The surface this binder covers is mostly one face of a helix near the start of the target chain. The disordered-looking stretch before that helix borders it on one side; on the other lie the loop that follows it and part of a second helix. It is a mixed surface: small nonpolar and hydroxyl-bearing side chains run down the middle, with charged residues around them.

The target is the DUF2200 domain-containing protein from Erysipelotrichaceae, and the binder is a nanobody, a single antibody domain that makes contact mainly through three loops, CDR1, CDR2 and CDR3. All structures and binding outcomes here are computed estimates; none has been measured.

Target sequence: MSKLNTMTTEFTTYYAHVLKEAEDRNHTKEQVDTIIMWLTGYDEKALNQMIESRIDMEHFIKEAPAIHPNASMIQGRVNGEVVQDMQESTLKTIRQLEVLLEQLNKDEPLSTILRK
Starting nanobody sequence: QVQLVESGGRLVQTGGSLRLSCAASGDTSSIVIYGWFRQAPGKEREFVAAIIVSGDYTYYADSVAGRFTISRDNAKNTVALQMNSLKPEDTAIYYCAAFDYRGSGSGYDYWGQGTQVTVSS

Residues are numbered sequentially along each chain, not by an antibody scheme. In the starting model, CDR1 and CDR2 lie along the first helix, around target Thr12, Ala16 and Leu19. Tyr57 of CDR2 reaches the second helix at target Asn48, Ile51 and Glu52, while CDR3 sits over the beginning of the target chain. Each variant below changes one or two binder residues in the parent sequence, the best design so far.

## S29A with I52L

Ser29 in CDR1 makes a backbone hydrogen bond to target Lys20. Ile52 in CDR2 packs on target Thr12 and Ala16. The first substitution removes a hydroxyl; the second keeps the size of the side chain but moves its branch point.

Predicted binding is far weaker, so the parent sequence stays as it was. The model gives no reliable placement for either new residue. Leucine's different shape may suit the small patch around Ala16 poorly, but the two substitutions cannot be separated.

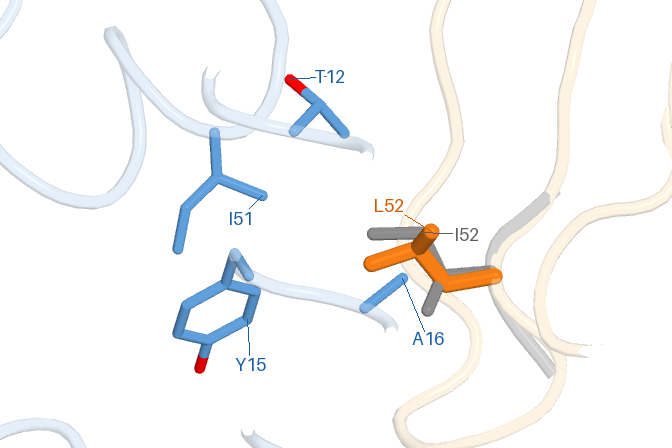
Close-up of I52L laid onto the earlier design's pose, with the old side chain in gray, the new one in orange and target residues Thr12, Tyr15, Ala16 and Ile51 in blue. The close-ups each come from a single predicted structure, whose polar contacts are dashed; the discussion ignores those that don't recur across predictions.

## R102N

Arg102 lies in CDR3 and has no steady contact with the target. The substitution replaces a long, positively charged side chain with a short, neutral, polar one.

This variant is superior by the score and becomes the parent sequence. Asn102 makes no steady contact either. Nearby, Phe99 now packs on target His17 but leaves Lys3 and Leu4, and Asp100 loses its backbone hydrogen bond to Lys3. These contacts do not explain the gain.

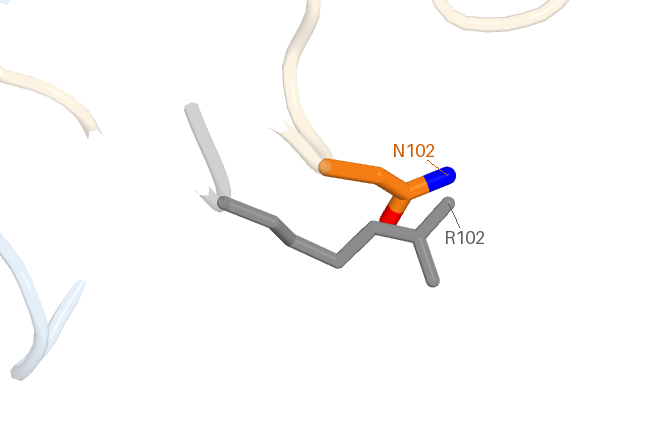
Close-up of R102N, where no target residue is close enough to be drawn.

## G55F

Gly55, in CDR2, has no side chain to offer and no steady target contact. Phenylalanine puts a large aromatic ring there.

The substitution is predicted to boost binding, and it is carried forward. Phe55 packs on target Leu19, Glu23, Thr28 and Lys29, and Tyr57 gains a hydrogen bond to Glu52. Some CDR1 contacts disappear, including the Ser29 bond to Lys20. The likely benefit is the broad nonpolar surface of the ring, which covers Leu19 and the carbon chains of its neighbors.

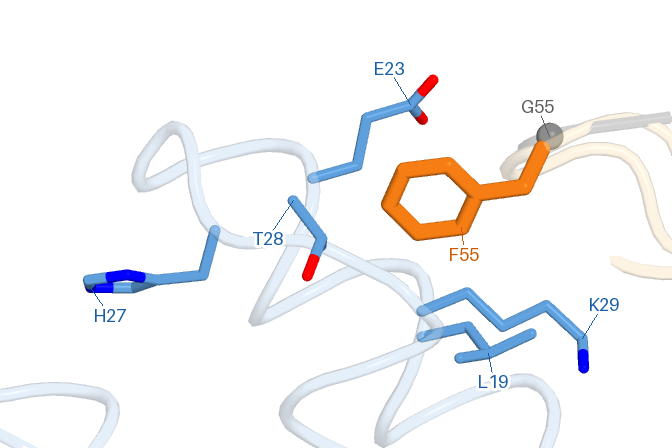
Close-up of G55F, with the old binder laid onto the new pose and target residues Leu19, Glu23, His27, Thr28 and Lys29 drawn.

## Y57R with F99Y

Tyr57 in CDR2 packs on target Lys29, Asn48 and Ile51 and hydrogen-bonds to Glu52. Phe99 in CDR3 packs on target Thr13. One substitution trades an aromatic ring for a positive charge; the other adds a hydroxyl to a ring.

By the score this pair is greatly inferior, and the parent sequence is kept. Arg57 does form a salt bridge with Glu52 and a hydrogen bond to Asn48, and Tyr99 still packs on Thr13. What goes missing is the packing of residue 57 on Lys29 and Ile51. Perhaps the salt bridge does not repay that loss, though the pair leaves the blame unassigned.

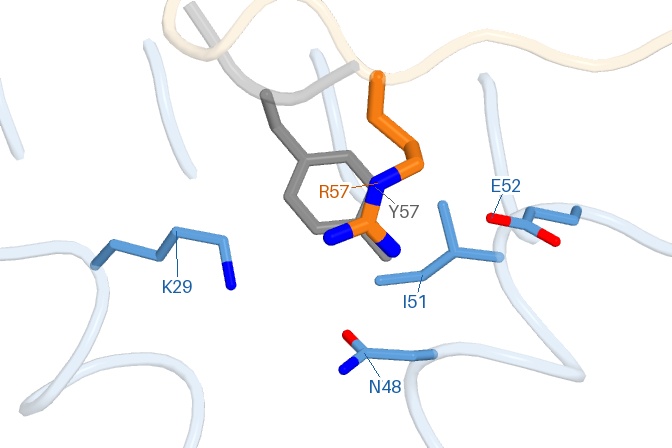
Close-up of Y57R, with target residues Lys29, Asn48, Ile51 and Glu52 drawn.

## I33Q

Ile33, in CDR1, packs on target Ala16 in the middle of the covered helix. Glutamine is of similar length but ends in a polar amide.

The substitution is predicted to diminish binding severely, and it is dropped. The model no longer places residue 33 with any confidence. A plausible reason is that a polar amide is a poor partner for the nonpolar Ala16.

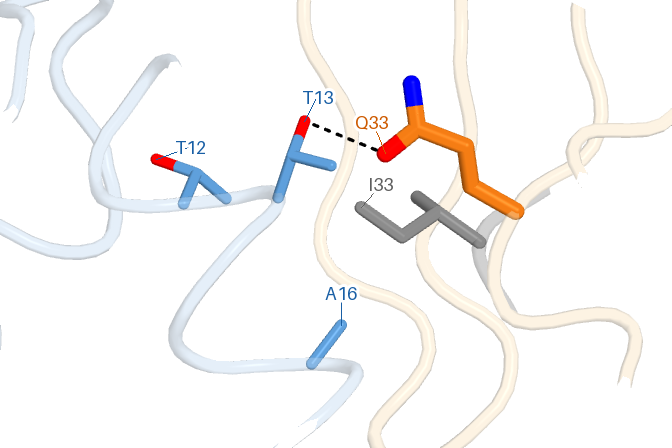
Close-up of I33Q, with target residues Thr12, Thr13 and Ala16 drawn.

## S54V

Ser54 in CDR2 packs on target Leu19 and Glu23 and also hydrogen-bonds to Glu23. Valine is nonpolar and bulkier, and cannot make that bond.

Predicted binding is much weaker; the parent sequence does not change. Val54 packs on Leu19, Lys20 and Glu23, so it touches more residues than serine did, while the hydrogen bond is lost. The contact list does not settle the matter, but valine's extra bulk may fit badly here.

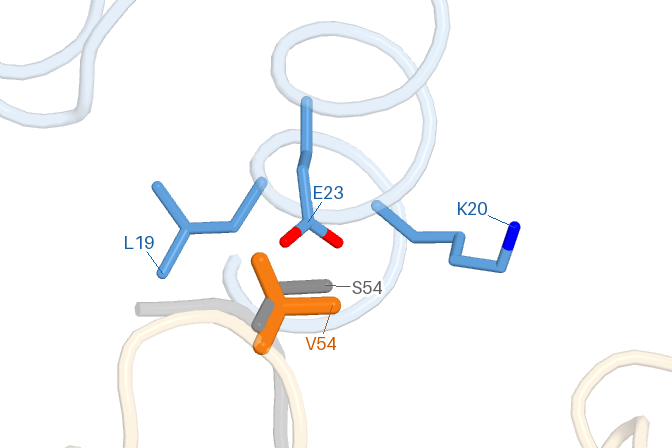
Close-up of S54V, with target residues Leu19, Lys20 and Glu23 drawn.

## F55I

Phe55 packs on target Leu19, Glu23, Thr28 and Lys29. Isoleucine is also nonpolar, but smaller and without a ring.

The variant falls far below the parent sequence in predicted binding and is set aside. Ile55 keeps Leu19 and Lys29 but loses Glu23 and Thr28. Around it, Ser54 loses its hydrogen bond to Glu23, and Tyr57 its packing on Lys29. The smaller side chain probably covers too little of this surface.

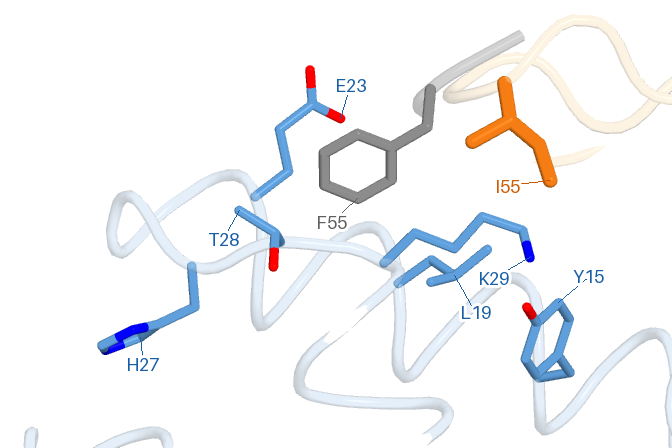
Close-up of F55I, with target residues Tyr15, Leu19, Glu23, His27, Thr28 and Lys29 drawn.

## S54A with N102S

Ser54 again starts with packing on target Leu19 and Glu23 and a hydrogen bond to Glu23. Asn102 in CDR3 makes only marginal contact with target Lys3. Both substitutions make the side chain smaller.

Together they are predicted to boost binding, and both enter the parent sequence. Ala54 packs on Leu19, Lys20 and Glu23 without the side-chain hydrogen bond, while Phe55 gains a backbone hydrogen bond to Glu23. Ser102 has no steady contact. Tyr101 loses hydrogen bonds to His17 and Glu21. A small, nonpolar residue may suit the space beside Leu19, but the gain belongs to the pair.

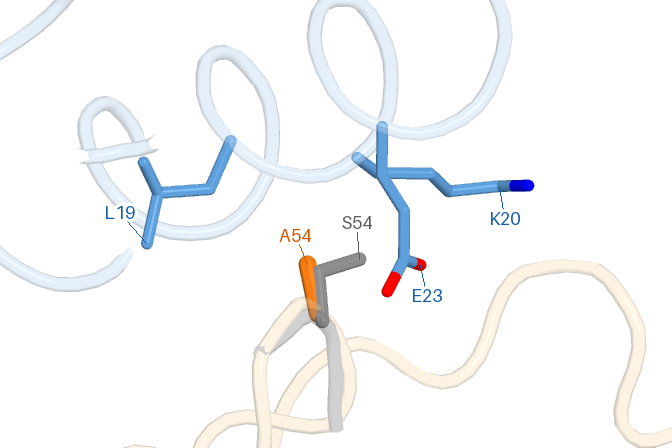
Close-up of S54A, with target residues Leu19, Lys20 and Glu23 drawn.

## Y101I with G105H

Tyr101 in CDR3 packs on target His17, and Gly105 comes only marginally near target Glu10. The first substitution removes an aromatic ring, and the second adds one.

This pair is inferior by a wide margin, and the parent sequence stands. Ile101 packs on Leu4 as well as His17, while His105 has no steady contact. The listed contacts therefore do not account for the drop. Losing the ring at 101 is one possible cause, but it was not tested alone.

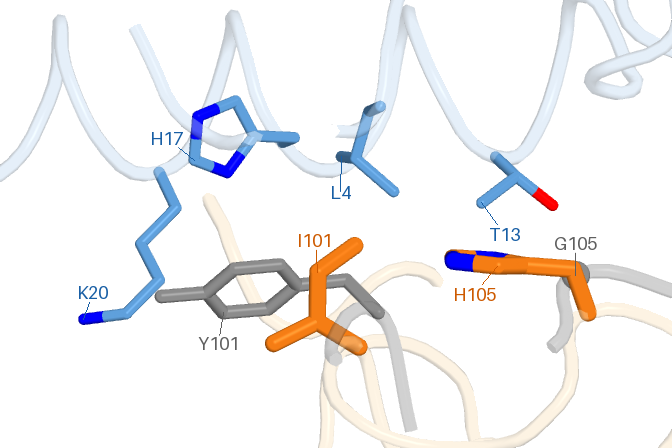
Close-up of Y101I and G105H, with target residues Leu4, Thr13, His17 and Lys20 drawn.

## G103I

Gly103, in CDR3, has a slight contact with target Ser2. Isoleucine adds a sizable nonpolar side chain.

Predicted binding is essentially unchanged, so the substitution is not adopted. Ile103 finds no steady partner on the target, which fits a position whose side chain matters little.

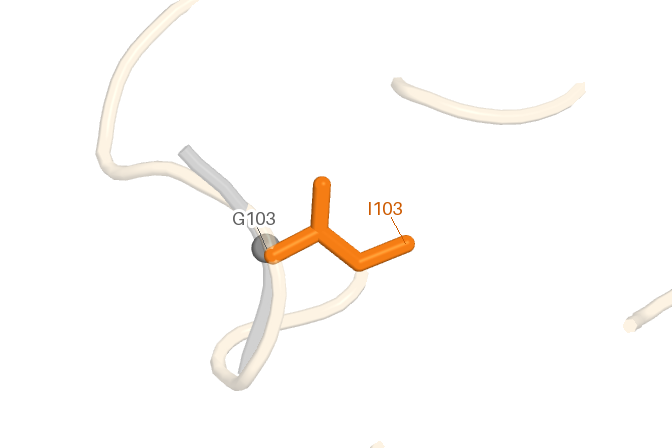
Close-up of G103I, where no target residue is close enough to be drawn.

## F99A

Phe99 in CDR3 packs on target Thr13. Alanine cuts the side chain back to a single methyl group, giving up the ring.

Predicted binding is stronger, and Ala99 joins the parent sequence. It makes no steady contact itself, but its neighbors gain some: Val32 packs on His17, Tyr101 packs on Ser2, and Gly105 forms a backbone-to-backbone hydrogen bond with Glu10. Removing a bulky ring may leave CDR3 room to settle closer to the target.

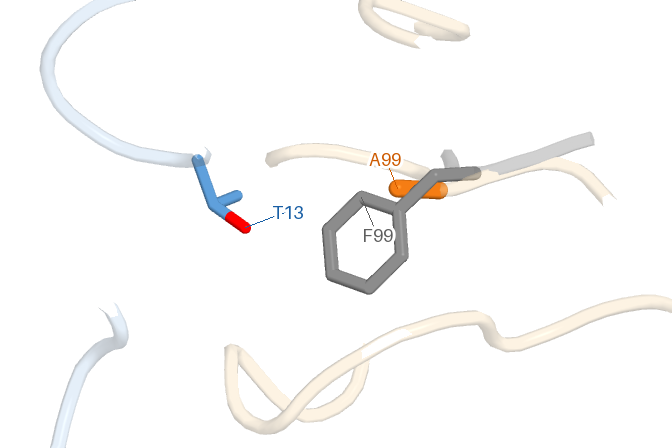
Close-up of F99A, with target residue Thr13 drawn.

## Y101F

Tyr101 now packs on target Met1, Ser2, Thr13 and His17, and its side chain hydrogen-bonds to the backbone of Ser2. Phenylalanine keeps the ring but lacks the hydroxyl.

The score barely distinguishes the two, and the parent sequence keeps its tyrosine. Phe101 loses the hydrogen bond and packs on Lys3, Thr13, Tyr14 and His17. The shared aromatic ring probably supplies most of what this position contributes.

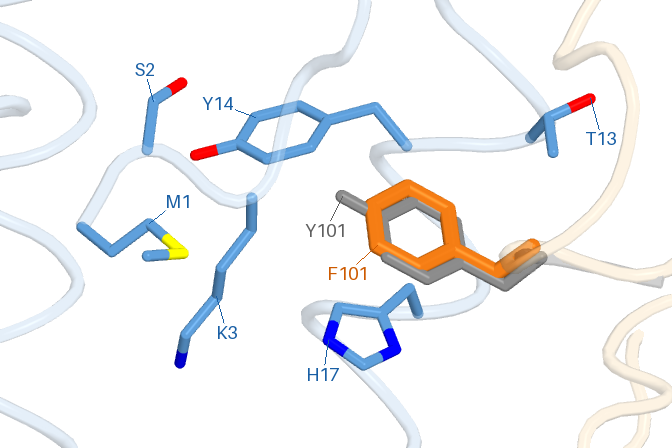
Close-up of Y101F, with target residues Met1, Ser2, Lys3, Thr13, Tyr14 and His17 drawn.

## A54T with S106N

Ala54 packs on target Leu19, Lys20 and Glu23. Ser106 in CDR3 lies at the edge of contact with target Glu10. Both substitutions add size and polar character.

Predicted binding is far weaker, and neither change is kept. Thr54 packs on the same three residues, and Asn106 has only slight contact with Thr8 and Glu10. Elsewhere, Val32 loses His17, Phe55 loses its backbone bond to Glu23, and Tyr101 loses Ser2. Threonine's added bulk at 54 could be responsible, but the pair does not prove it.

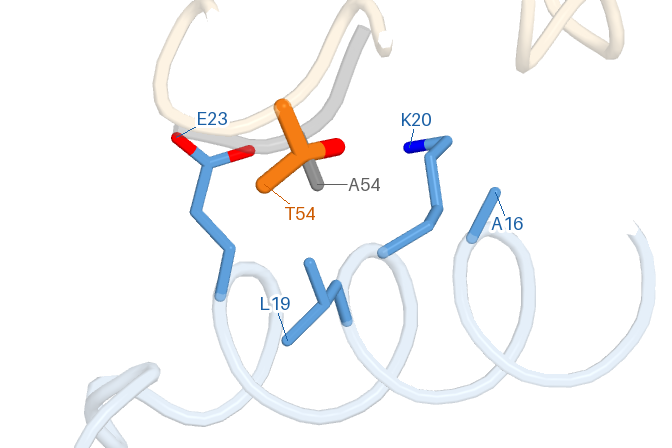
Close-up of A54T, with target residues Ala16, Leu19, Lys20 and Glu23 drawn.

## G105R

Gly105 shares a backbone-to-backbone hydrogen bond with target Glu10. Arginine brings a long, positively charged side chain close to that acid.

The outcome is level with the parent sequence, which remains in place. Arg105 has only a glancing contact with Thr8 and the bond to Glu10 is gone, while Tyr101 gains packing on Tyr14. No salt bridge appears, so the added charge seems to find no firm partner.

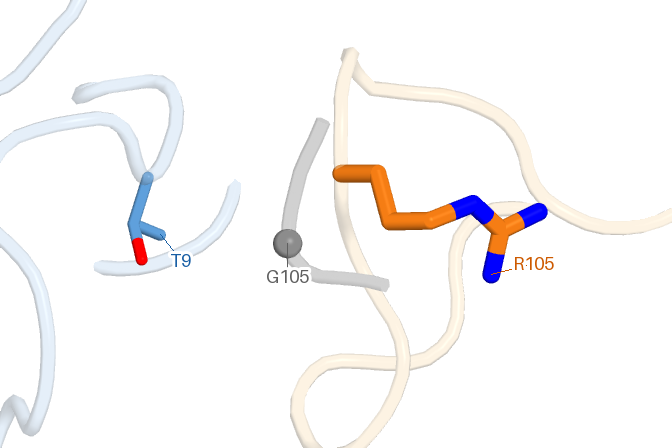
Close-up of G105R, with target residue Thr9 drawn.

## V32F

Val32 in CDR1 packs on target Ala16 and His17. Phenylalanine is also nonpolar, but much larger.

The substitution is predicted to diminish binding greatly and is rejected. Phe32 packs on Thr13 and Ala16, and CDR3 picks up several contacts. In exchange, Ile33 loses both Thr12 and Ala16, and Ala54 loses Glu23. The larger ring probably crowds its neighbors off the helix.

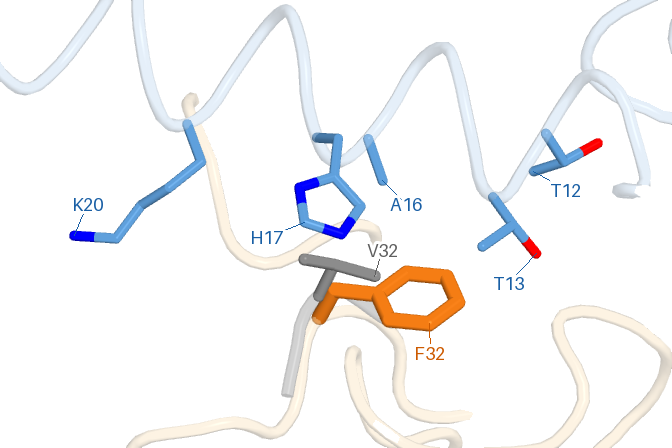
Close-up of V32F, with target residues Thr12, Thr13, Ala16, His17 and Lys20 drawn.

## S106E

Ser106 has a slight contact with target Glu10. Glutamate is longer and negatively charged.

Predicted binding holds steady, and serine is retained. Glu106 packs on Thr8 and hydrogen-bonds to it, while Tyr101 loses its packing on Thr13. Placing a negative charge near Glu10 may cancel some of the benefit of the new bond.

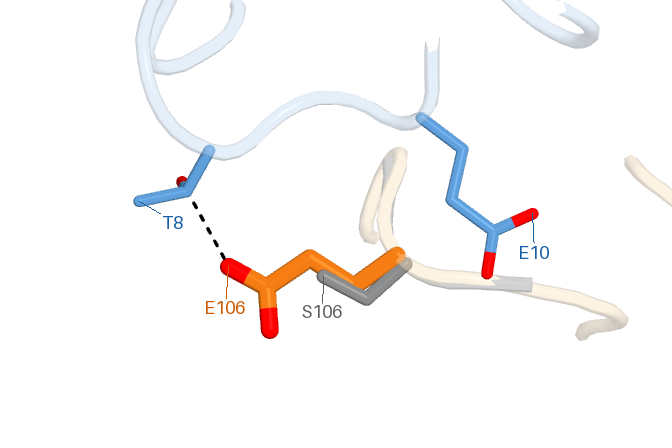
Close-up of S106E, with target residues Thr8 and Glu10 drawn.

## The best design

The best design overall is the parent sequence established by F99A. Compared with the start it carries S54A, G55F, F99A and R102S, and its predicted binding is far stronger.

Final nanobody sequence: QVQLVESGGRLVQTGGSLRLSCAASGDTSSIVIYGWFRQAPGKEREFVAAIIVAFDYTYYADSVAGRFTISRDNAKNTVALQMNSLKPEDTAIYYCAAADYSGSGSGYDYWGQGTQVTVSS

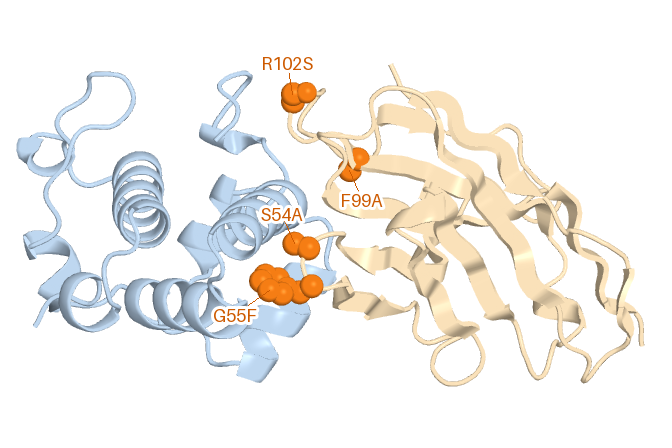
The whole final complex, with the target in pale blue, the binder in pale orange and the side chains that differ from the start as orange spheres.

## What this target wants from a binder

The predictions favor a close nonpolar fit along the first helix. Position 33 calls for a nonpolar side chain against target Thr12 and Ala16: isoleucine serves, and glutamine does not. Position 32 favors valine over the bulkier phenylalanine. Isoleucine at 52 is the safe choice, although leucine was tried only alongside S29A.

Position 54 should stay small. Alanine and serine are both accepted, valine fares badly, and threonine does too, though only in a pair. Next to it, position 55 wants a large aromatic ring over target Leu19, Glu23, Thr28 and Lys29; both glycine and isoleucine are predicted to be inferior to phenylalanine.

Tyrosine at 57 links the binder to the second helix by packing on Lys29 and Ile51 and bonding to Glu52. Arginine looks unpromising there, with the caution that it was tested together with F99Y. At 101 an aromatic residue is favored, with or without the hydroxyl, and the evidence against isoleucine again comes from a pair.

The rest of CDR3 asks for restraint. Alanine is preferred to phenylalanine at 99, and asparagine to arginine at 102. Positions 103, 105 and 106 tolerate the single changes tried without clear gain. The main things to avoid are a polar group against Ala16, extra bulk at 32 or 54, and the assumption that a new charge or hydrogen bond will make up for lost packing.